# A nanobody against a putative RNA-binding Zn ribbon-like protein

A helical tryptophan is the landmark of this site on the target, a putative RNA-binding Zn ribbon-like protein from Actinomycetes. Around it lie valines, a glycine-containing loop and several charged side chains. All structures and binding changes here come from prediction, and none was measured in the lab.

Target sequence: MSKVVRSDEDLLLTLLNSSPLLDGEPRDELRGPGAGAWLRTHEIPGTPRTSRELRDAIAAVVRGEARPTTLQHYLHAVRQIPVLTEEGVQWKTIGGGIGARAVLAWAALGDRLRACENDQECRLFLIDRSKPNTRRWCSMKTCGNRLKARRHHEKLKSPTD

Starting nanobody: QVQLQESGGGLVQAGDSLRLSCTTSGSTAGYKVMGWFRQAPGEEREFGASILRSDDTDYADSVKGRFTISRDNAKNTVYLQMNSLKAEDTAVYYCAASRGYSFSRSEESYYWGQGTQVTVSS

A model of the two together, with the target as the first chain:
């Protein structure tokens, strides 16, 4: 197992994807008796309840269902301070916990963090790190092909407008 | 790649009402705000109205109280109901979509329709 520390962006995506649809049924890895173990396995600090609250707040913002300002309270104690190092001044973020780390990761990602466009059958999120930034689905194999097939079928049934 | 198709424009008299429609191809999940801009001849394109997925709306002062933006997610359509039209409302009306949370940011991330002409005669 590599000693590479999980980035805050990957941690955020893992958190956001903890409540998928499986065979059309809602599932929440952060509910029930296995939730604590799931958090430990994925190295996400916090309790299942606070993790669900954080996840759901950011998810609503990413989906456009809530305004970004609803996340402000996660940042209320966050400060940046200058720290002298052998390489000069480094700006260190202090005063925040996992909520601040997740919200700041979301802010840094901007529109590269998106909900899968197959939102009727998929509740997952994606991060598009490519230069074009045009990725639409969490997975082409699962959601991209399904959505393309559905839109093609609908065009064949629709009369010309 | 979202495609936006406007319809419902035309020639009307001052005081009339008109409803514009903007139909999207595919899901709007990646686009958090939809809206309408307009461009009169010789003028810059200006903001008219916007709607978030939460149904929160915003309006330019020049149309507030007269125009209403709404959406029908089942039809992937955003509407602009324009009441009490004035000659000054004559313009090409463009539907727009953005991945941002408002249209107050750079236009580089906006998708535009082809536009539909609205002409209000006196």
């Amino acid at each position: 197992m590599s000693k590479v520390v999980r980035s805050d962006e990957d941690l955020l995506l893992t958190l956001l994807n903890s409540s998928p649809l499986l065979d059309g049924e809602p599932r929440d890895e952060l509910r029930g008796p296995g939730a604590g173990a799931w958090l430990r396995t994925h190295e996400i600090p916090g309790t299942p309840r606070t993790s669900r609250e954080l996840r759901d707040a950011i998810a609503a913002v990413v989906r456009g269902e809530a305004r970004p300002t609803t996340l402000q309270h996660y940042l209320h104690a966050v400060r940046q301070i200058p720290v002298l190092t052998e390489e000069g001044v480094q700006w260190k973020t202090i005063g925040g916990g996992i909520g601040a780390r997740a919200v700041l990761a979301w802010a840094a990602l901007g529109d590269r963090l998106r909900a899968c466009e197959n939102d009727q059958e998929c509740r997952l999120f994606l991060i598009d790190r490519s230069k074009p930034n045009t990725r639409r689905w969490c997975s082409m194999k699962t959601c991209g092909n399904r959505l393309k097939a559905r839109r093609h079928h609908e065009k064949l049934k629709s009369p010309t407008d | 790649q979202v495609q936006l198709q406007e319809s419902g424009g035309g020639l009307v008299q001052a005081g009339d009402s008109l409803r514009l429609s903007c139909t999207t191809s595919g899901s709007t999940a990646g686009y958090k705000v939809m809206g309408w801009f307009r461009q009169a001849p010789g003028e810059e394109r200006e903001f008219g109205a916007s709607i978030l997925r939460s149904d929160d709306t915003d309006y330019a002062d020049s149309v507030k109280g007269r125009f209403t933006i709404s959406r029908d997610n089942a039809k992937n359509t955003v509407y602009l109901q324009m009441n009490s039209l004035k000659a000054e409302d004559t313009a090409v009306y463009y539907c727009a979509a953005s991945r941002g949370y408002s249209f107050s940011r750079s236009e580089e991330s906006y998708y535009w329709g082809q536009g539909t002409q609205v002409t209000v005669s006196s």

Numbering is sequential along each chain, not by an antibody scheme. Substituted residues belong to the binder, and their contact partners to the target. Each design is built on and compared with the working design, the best so far.

## Design 1

Glycine 30 to leucine in CDR1 accompanies serine 54 to glycine and aspartate 55 to glycine in CDR2. Gly30 grazes Arg114, Ser54 rests on Glu65 and hydrogen-bonds backbone to backbone with Gly64, and Asp55 has no steady partner.

The set is computed to be favorable and becomes the working design. Leu30 packs against Arg114, and Gly54 keeps the backbone bond. Added packing or a more pliable CDR2 turn could be responsible.

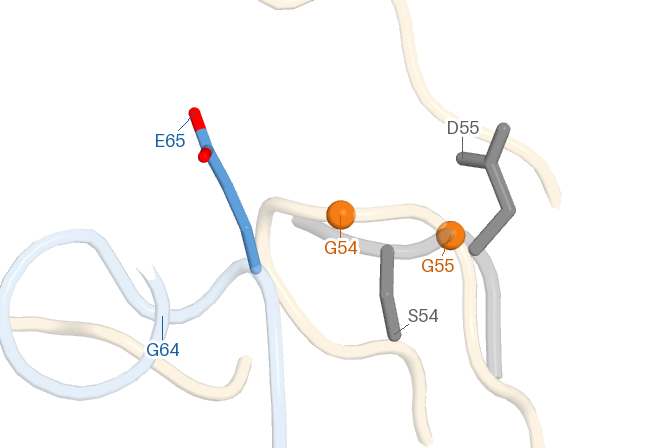
Serine 54 to glycine and aspartate 55 to glycine near Gly64 and Glu65, with old side chains gray, new ones orange and target residues blue. In every panel, a dashed line is a polar contact in that particular model; a bond that most other predictions lack is treated as absent in the text.

## Design 2

Serine 106 to proline changes a CDR3 residue with no steady target contact.

The substitution is computed to be favorable and is kept. Proline makes no contact either, but neighboring binder Arg105 gains a salt bridge to target Asp111, perhaps because proline restrains the loop.

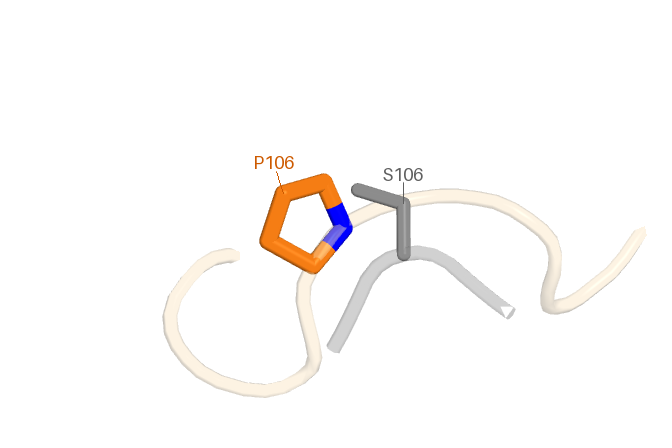
Serine 106 to proline, with no target residue close enough to draw.

## Design 3

Leucine 52 to phenylalanine enlarges a CDR2 side chain lying against Arg67.

This is computed to be unfavorable and is dropped. Phe52 still meets Arg67 and salt bridges form elsewhere, but binder Tyr101 loses its hydrogen bond to the Val61 backbone and CDR1 loses some packing. The ring may fit poorly among its present neighbors.

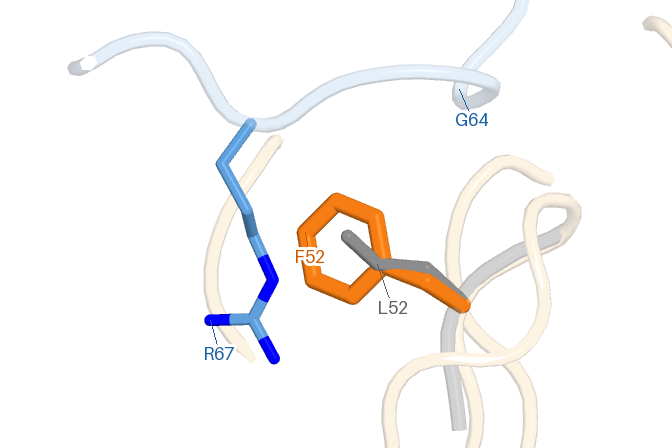
Leucine 52 to phenylalanine beside target Gly64 and Arg67.

## Design 4

The substitutions are serine 27 to threonine, leucine 52 to aspartate, arginine 99 to lysine and tyrosine 111 to alanine. Ser27 touches Glu117 and Arg136, Leu52 meets Arg67, and Arg99 rests on Asp111 and hydrogen-bonds to the Asn133 backbone. Tyr111 has no steady partner.

The combination is computed to be unfavorable and is discarded. Asp52 pairs with Arg67 and Lys99 with Asp111, but these salt bridges apparently cannot offset lost hydrogen bonds, including binder Gly54's to Gly64.

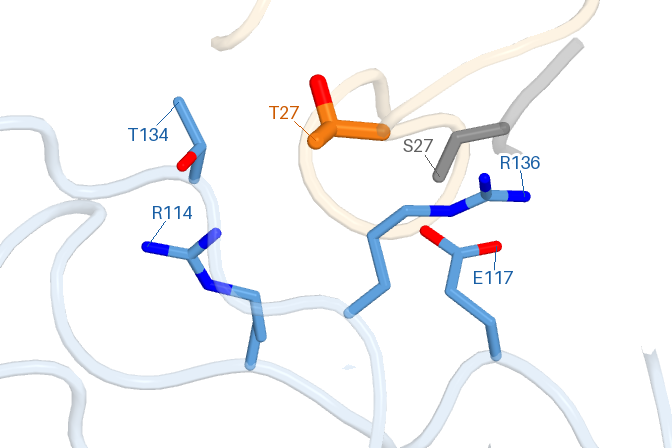
Serine 27 to threonine near target Arg114, Glu117, Thr134 and Arg136.

## Design 5

This design combines leucine 52 to tyrosine, aspartate 56 to serine, aspartate 58 to leucine and tyrosine 101 to phenylalanine. The first three touch Arg67, Asp56 through a salt bridge. Tyr101 in CDR3 nestles against Val61, Pro68 and Trp106 and hydrogen-bonds to the Val61 backbone.

The result is computed to be strongly unfavorable and is not kept. No reliable binding arrangement emerges, so the cost of removing two acids and a hydroxyl can only be guessed.

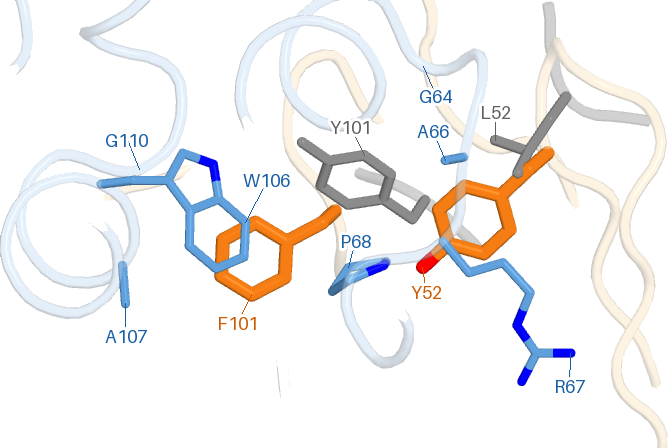
Tyrosine 101 to phenylalanine and leucine 52 to tyrosine near target Arg67, Pro68 and Trp106.

## Design 6

Threonine 28 to asparagine comes with leucine 52 to phenylalanine, aspartate 56 to tryptophan and serine 109 to alanine. Thr28 brushes Glu117, Leu52 and Asp56 engage Arg67, and Ser109 has no steady partner.

Together they are computed to be favorable, giving a new working design. The binder shifts: Trp56 covers Gly64 through Arg67, Phe52 only skims Gly64, and Asn28 makes a backbone hydrogen bond to Gln120. The broad indole may suit this loop better than a single salt bridge, though its contribution is not isolated.

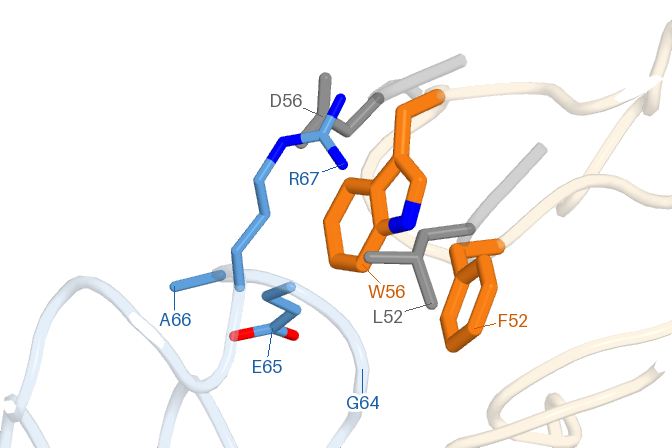
Aspartate 56 to tryptophan and leucine 52 to phenylalanine along target Gly64 through Arg67.

## Design 7

Here the substitutions are glycine 26 to serine, tyrosine 101 to phenylalanine and tyrosine 110 to proline. Gly26's backbone hydrogen-bonds to Arg136 and Arg151. Tyr101 now hydrogen-bonds to Trp106 amid Val61, Val62 and Pro68, while Tyr110 grazes Asn133 and Thr134.

Computed to be strongly unfavorable, the set is dropped. The binder moves, Ser26 loses both arginines, and Pro110 makes no steady contact. Phe101 lacks the hydroxyl and no longer engages Trp106, a plausible contributor.

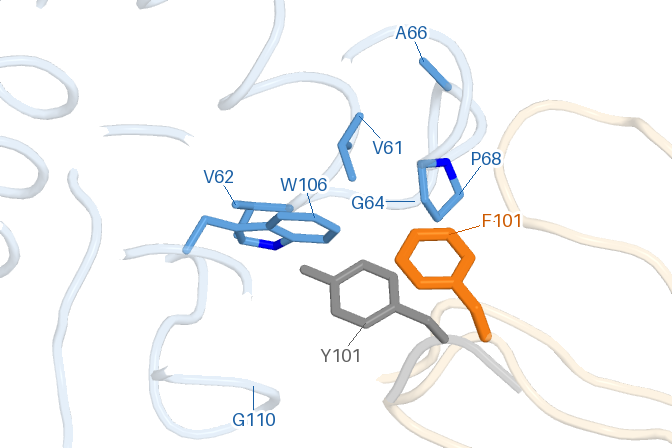
Tyrosine 101 to phenylalanine among target Val61, Val62, Pro68 and Trp106.

## Design 8

Glycine 26 to tryptophan, tryptophan 56 to valine and tyrosine 111 to lysine alter all three CDRs. Gly26 bonds to Arg136 and Arg151, Trp56 covers Gly64 through Arg67, and Tyr111 now hydrogen-bonds to Glu117.

The net effect is computed to be neutral, and the working design stays. Trp26 and Lys111 have no steady partners, while Val56 retains Glu65 through Arg67. The lost hydrogen bonds seem replaceable, possibly because the shifted binder brings its Leu30 onto Arg114 and Thr134.

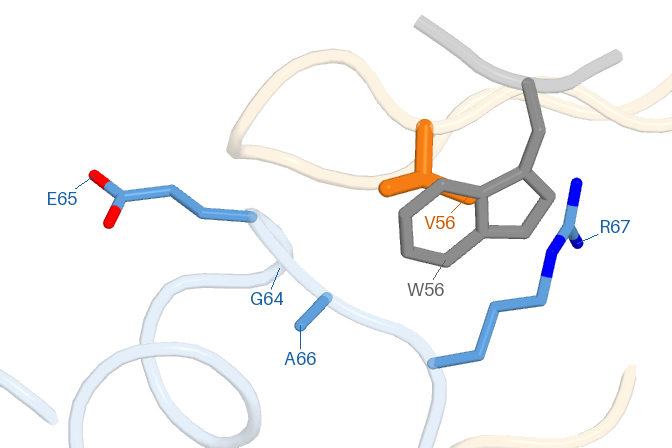
Tryptophan 56 to valine beside target Gly64 through Arg67.

## Design 9

Asparagine 28 to arginine joins arginine 99 to isoleucine and tyrosine 111 to phenylalanine. Asn28 bonds to Gln120 and Tyr111 to Glu117. Arg99 forms a salt bridge with Asp111, bonds to the Asn133 backbone and lies against Arg114.

This is computed to be unfavorable and is set aside. Arg28 keeps Gln120, but Phe111 loses Glu117 and Ile99 offers only packing. Placing a nonpolar side chain against charged Asp111 and Arg114 may be costly.

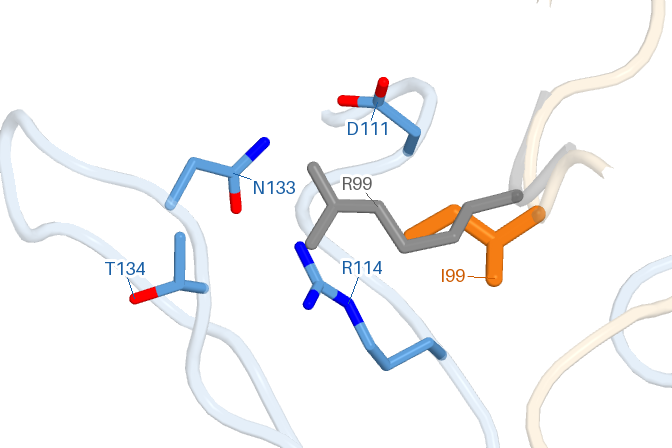
Arginine 99 to isoleucine near target Asp111, Arg114 and Asn133.

## Design 10

Asparagine 28 to leucine and lysine 32 to arginine both fall in CDR1. Asn28 bonds to Gln120, while Lys32 lies along Val62 through Gly64 and bonds to the Val62 backbone.

The pair is computed to be strongly unfavorable and is discarded. Arg32 keeps that bond but loses Arg63, Leu28 loses Gln120, and binder Ala29 and Tyr111 release Glu117. Either substitution might displace CDR1.

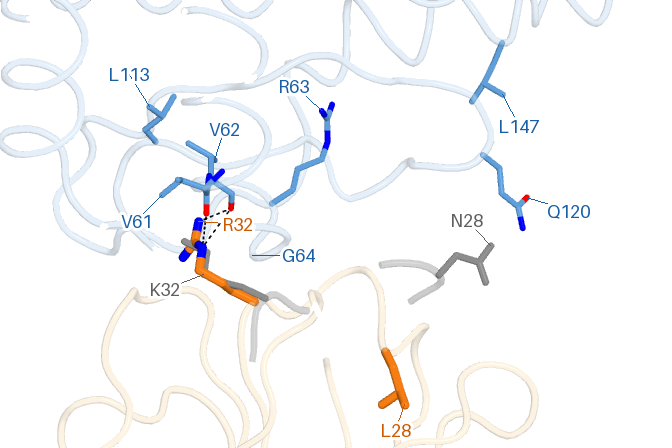
Lysine 32 to arginine and asparagine 28 to leucine near target Val62, Arg63, Gly64 and Gln120.

## Design 11

Phenylalanine 103 to methionine replaces a CDR3 ring with no steady target contact.

The swap is computed to be neutral and is not adopted. Met103 also stays clear of the target, which probably explains the indifference.

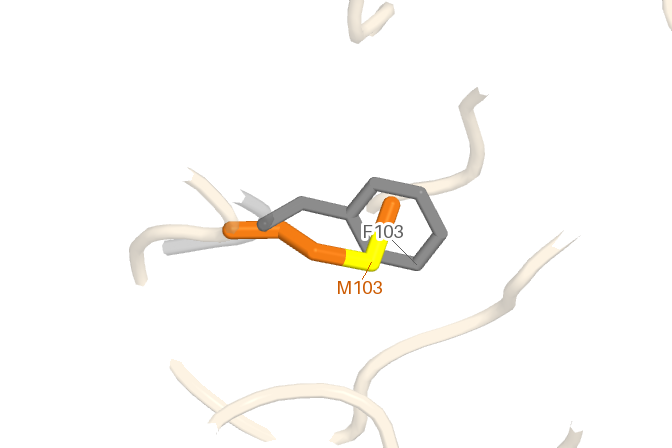
Phenylalanine 103 to methionine, with no target residue within drawing range.

## Design 12

Serine 27 to phenylalanine is paired with arginine 53 to phenylalanine. Ser27 skims Glu117 and Arg136. Arg53 in CDR2 rests on Gly64 and Glu65 and forms salt bridges with Glu65 and Asp119.

The design is computed to be strongly unfavorable and is dropped. Phe53 keeps the packing but neither salt bridge, and Phe27 presses on Glu117 as binder Ala29 loses it. Uncharged rings probably suit these acidic partners poorly.

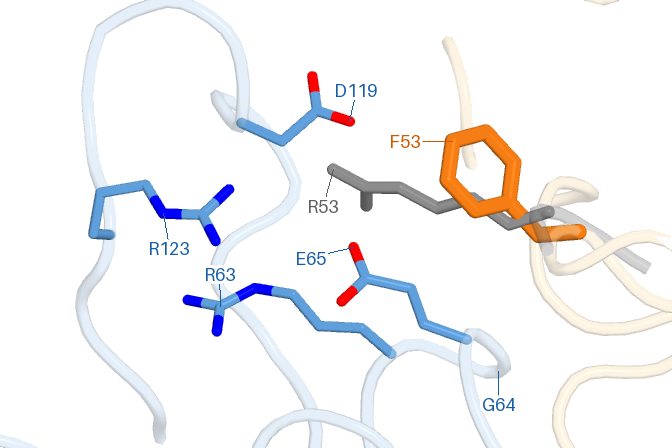
Arginine 53 to phenylalanine near target Gly64, Glu65 and Asp119.

## Design 13

Glycine 26 to lysine, tyrosine 31 to arginine and tyrosine 101 to phenylalanine come together. The original residues hydrogen-bond to the Arg136 and Arg151 pair, Glu117 and Trp106, respectively.

The outcome is computed to be strongly unfavorable, so the working design stands. All those bonds vanish, and Phe101 retains only Val61 and Pro68. As in design 7, the missing hydroxyl is a suspect.

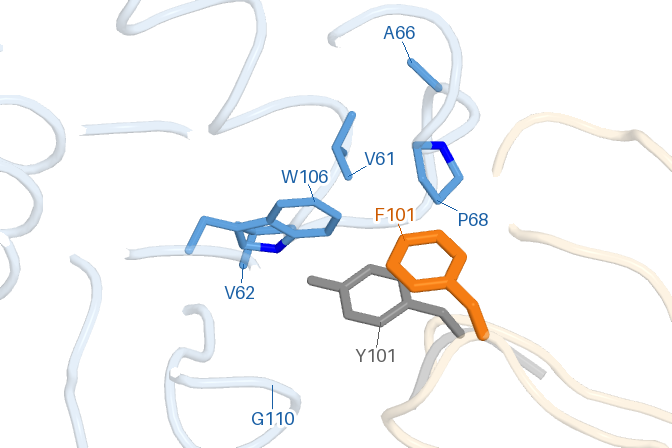
Tyrosine 101 to phenylalanine near target Val61, Pro68 and Trp106.

## Design 14

This design carries glycine 26 to arginine, serine 27 to glutamine and tyrosine 101 to isoleucine. Gly26 bonds to Arg136 and Arg151, Ser27 brushes Glu117 and Arg136, and Tyr101 sits between the valines, Pro68 and Trp106.

It is computed to be strongly unfavorable and is not kept. Arg26 pairs with Glu117 but approaches the like-charged Arg136, and Gln27 has no steady partner. Ile101 reaches only Pro68 and Trp106, suggesting it underfills the pocket.

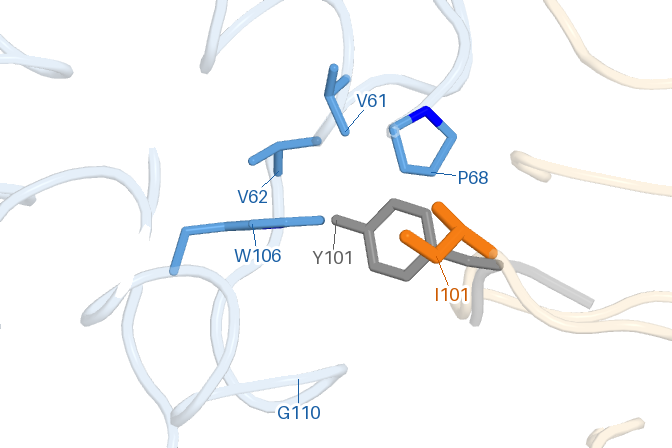
Tyrosine 101 to isoleucine among target Val61, Val62, Pro68 and Trp106.

## Design 15

Alanine 29 to leucine and leucine 30 to serine accompany tryptophan 56 to aspartate and tyrosine 101 to glycine. Ala29 shares a backbone bond with Glu117, Leu30 grazes Asp119, Trp56 covers the Gly64 loop, and Tyr101 bonds to Trp106.

These substitutions are computed to be strongly unfavorable and are discarded. The complex is too uncertain to assign contacts, though removing two large rings plausibly costs much packing.

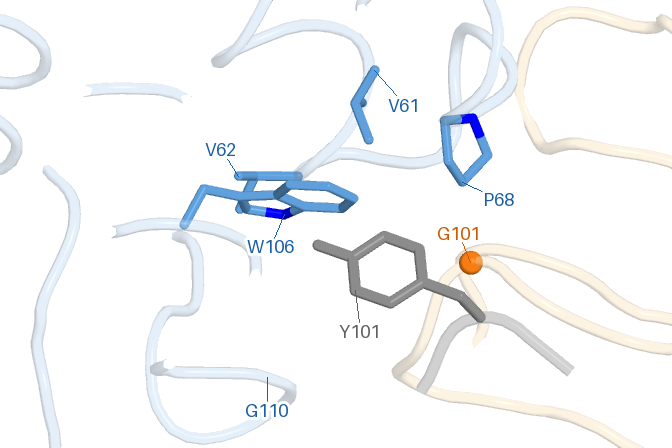
Tyrosine 101 to glycine near target Val61, Pro68 and Trp106.

## Design 16

Glycine 26 to phenylalanine and glycine 54 to isoleucine replace residues that bond through their backbones, Gly26 to Arg136 and Arg151 and Gly54 to Gly64.

Computed to be strongly unfavorable, the pair is dropped. No dependable docking is predicted. Since design 8 tolerates tryptophan at 26, suspicion leans toward branched Ile54 crowding the backbone contact.

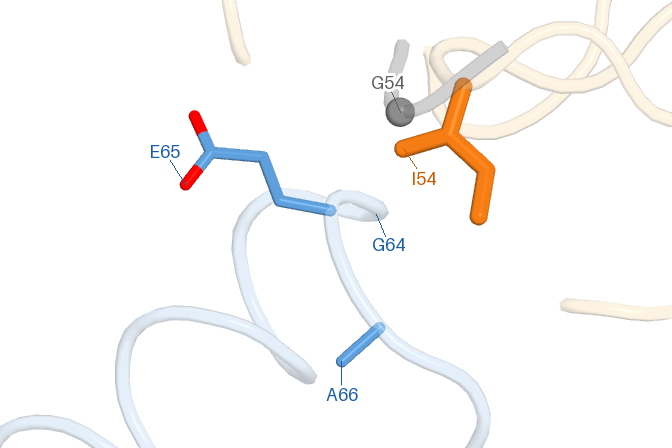
Glycine 54 to isoleucine beside target Gly64, Glu65 and Ala66.

## Design 17

Serine 27 to histidine comes with tyrosine 101 to leucine. Ser27 lightly touches Glu117 and Arg136, while Tyr101 contacts Val61, Val62, Pro68 and Trp106.

This is computed to be strongly unfavorable and is set aside. His27 makes only glancing contacts, and Leu101 keeps just Trp106, without a hydrogen bond. Leucine likely lacks the reach and polar tip this pocket prefers.

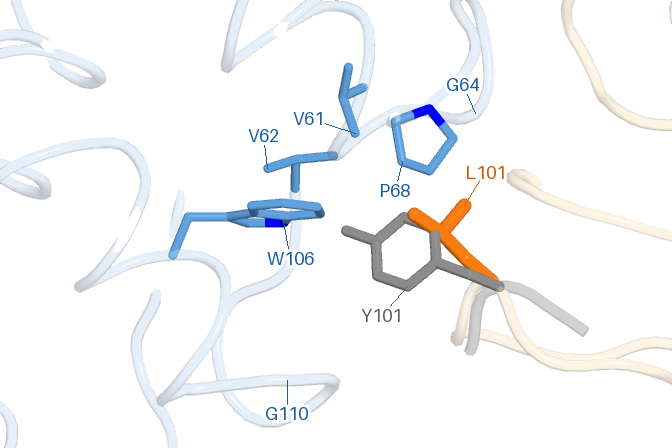
Tyrosine 101 to leucine near target Val61, Val62, Pro68 and Trp106.

## Design 18

Valine 33 to leucine in CDR1 joins phenylalanine 103 to methionine. Neither original residue steadily touches the target.

The pair is computed to be favorable and becomes the working design. Both positions stay out of contact, while binder Arg53 trades its Glu65 salt bridge for a bond to the Arg63 backbone. Met103 alone is neutral in design 11, so Leu33 probably matters, perhaps by adjusting loop packing. The contacts do not clearly explain the gain.

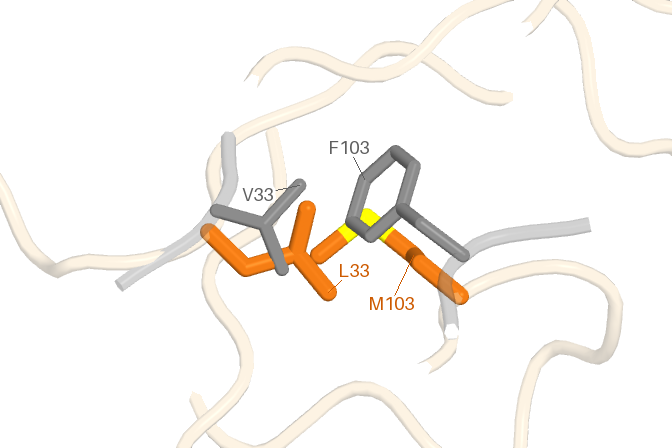
Valine 33 to leucine and phenylalanine 103 to methionine, with no target residue near enough to show.

## What this target wants from a binder

Design 18 is the best overall, with a confidently modelled interface and predicted binding far better than the start. It carries the substitutions of designs 1, 2, 6 and 18.

Final nanobody: QVQLQESGGGLVQAGDSLRLSCTTSGSNALYKLMGWFRQAPGEEREFGASIFRGGWTDYADSVKGRFTISRDNAKNTVYLQMNSLKAEDTAVYYCAASRGYSMSRPEEAYYWGQGTQVTVSS

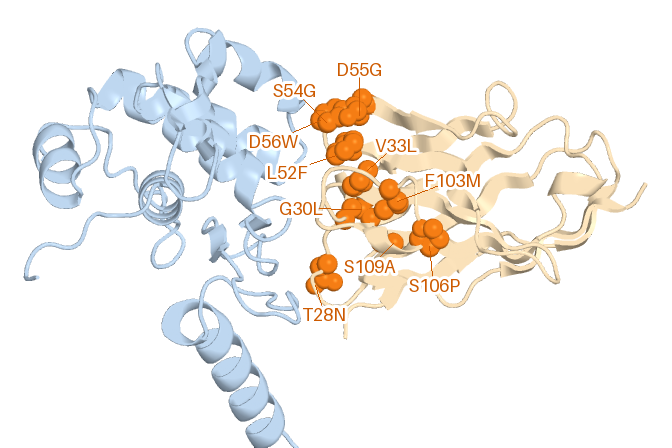
The final complex, with the target pale blue, the binder pale orange and side chains differing from the start as orange spheres.

The predictions favor tyrosine at binder position 101, packing against target Val61 and Trp106 and hydrogen-bonding to the latter. Every design replacing it is computed to be strongly unfavorable, although none changes it alone.

Along target Val62 through Arg67, they favor backbone hydrogen bonds from binder Lys32, Arg53 and a small residue at 54, with a nonpolar cover at 56. Tryptophan serves there, and valine appears tolerable. Binder Arg99 supplies a positive charge, now paired with target Glu117, while binder Tyr110 on Thr134 and Tyr111 on Glu117 complete the interface.

The predictions argue against removing the charge at 53 or 99, adding bulk at 54, or trading hydrogen bonds for extra salt bridges, though each inference rests on combined substitutions. They also favor exploring noncontact positions such as 33 and 106, which may shape the binding loops.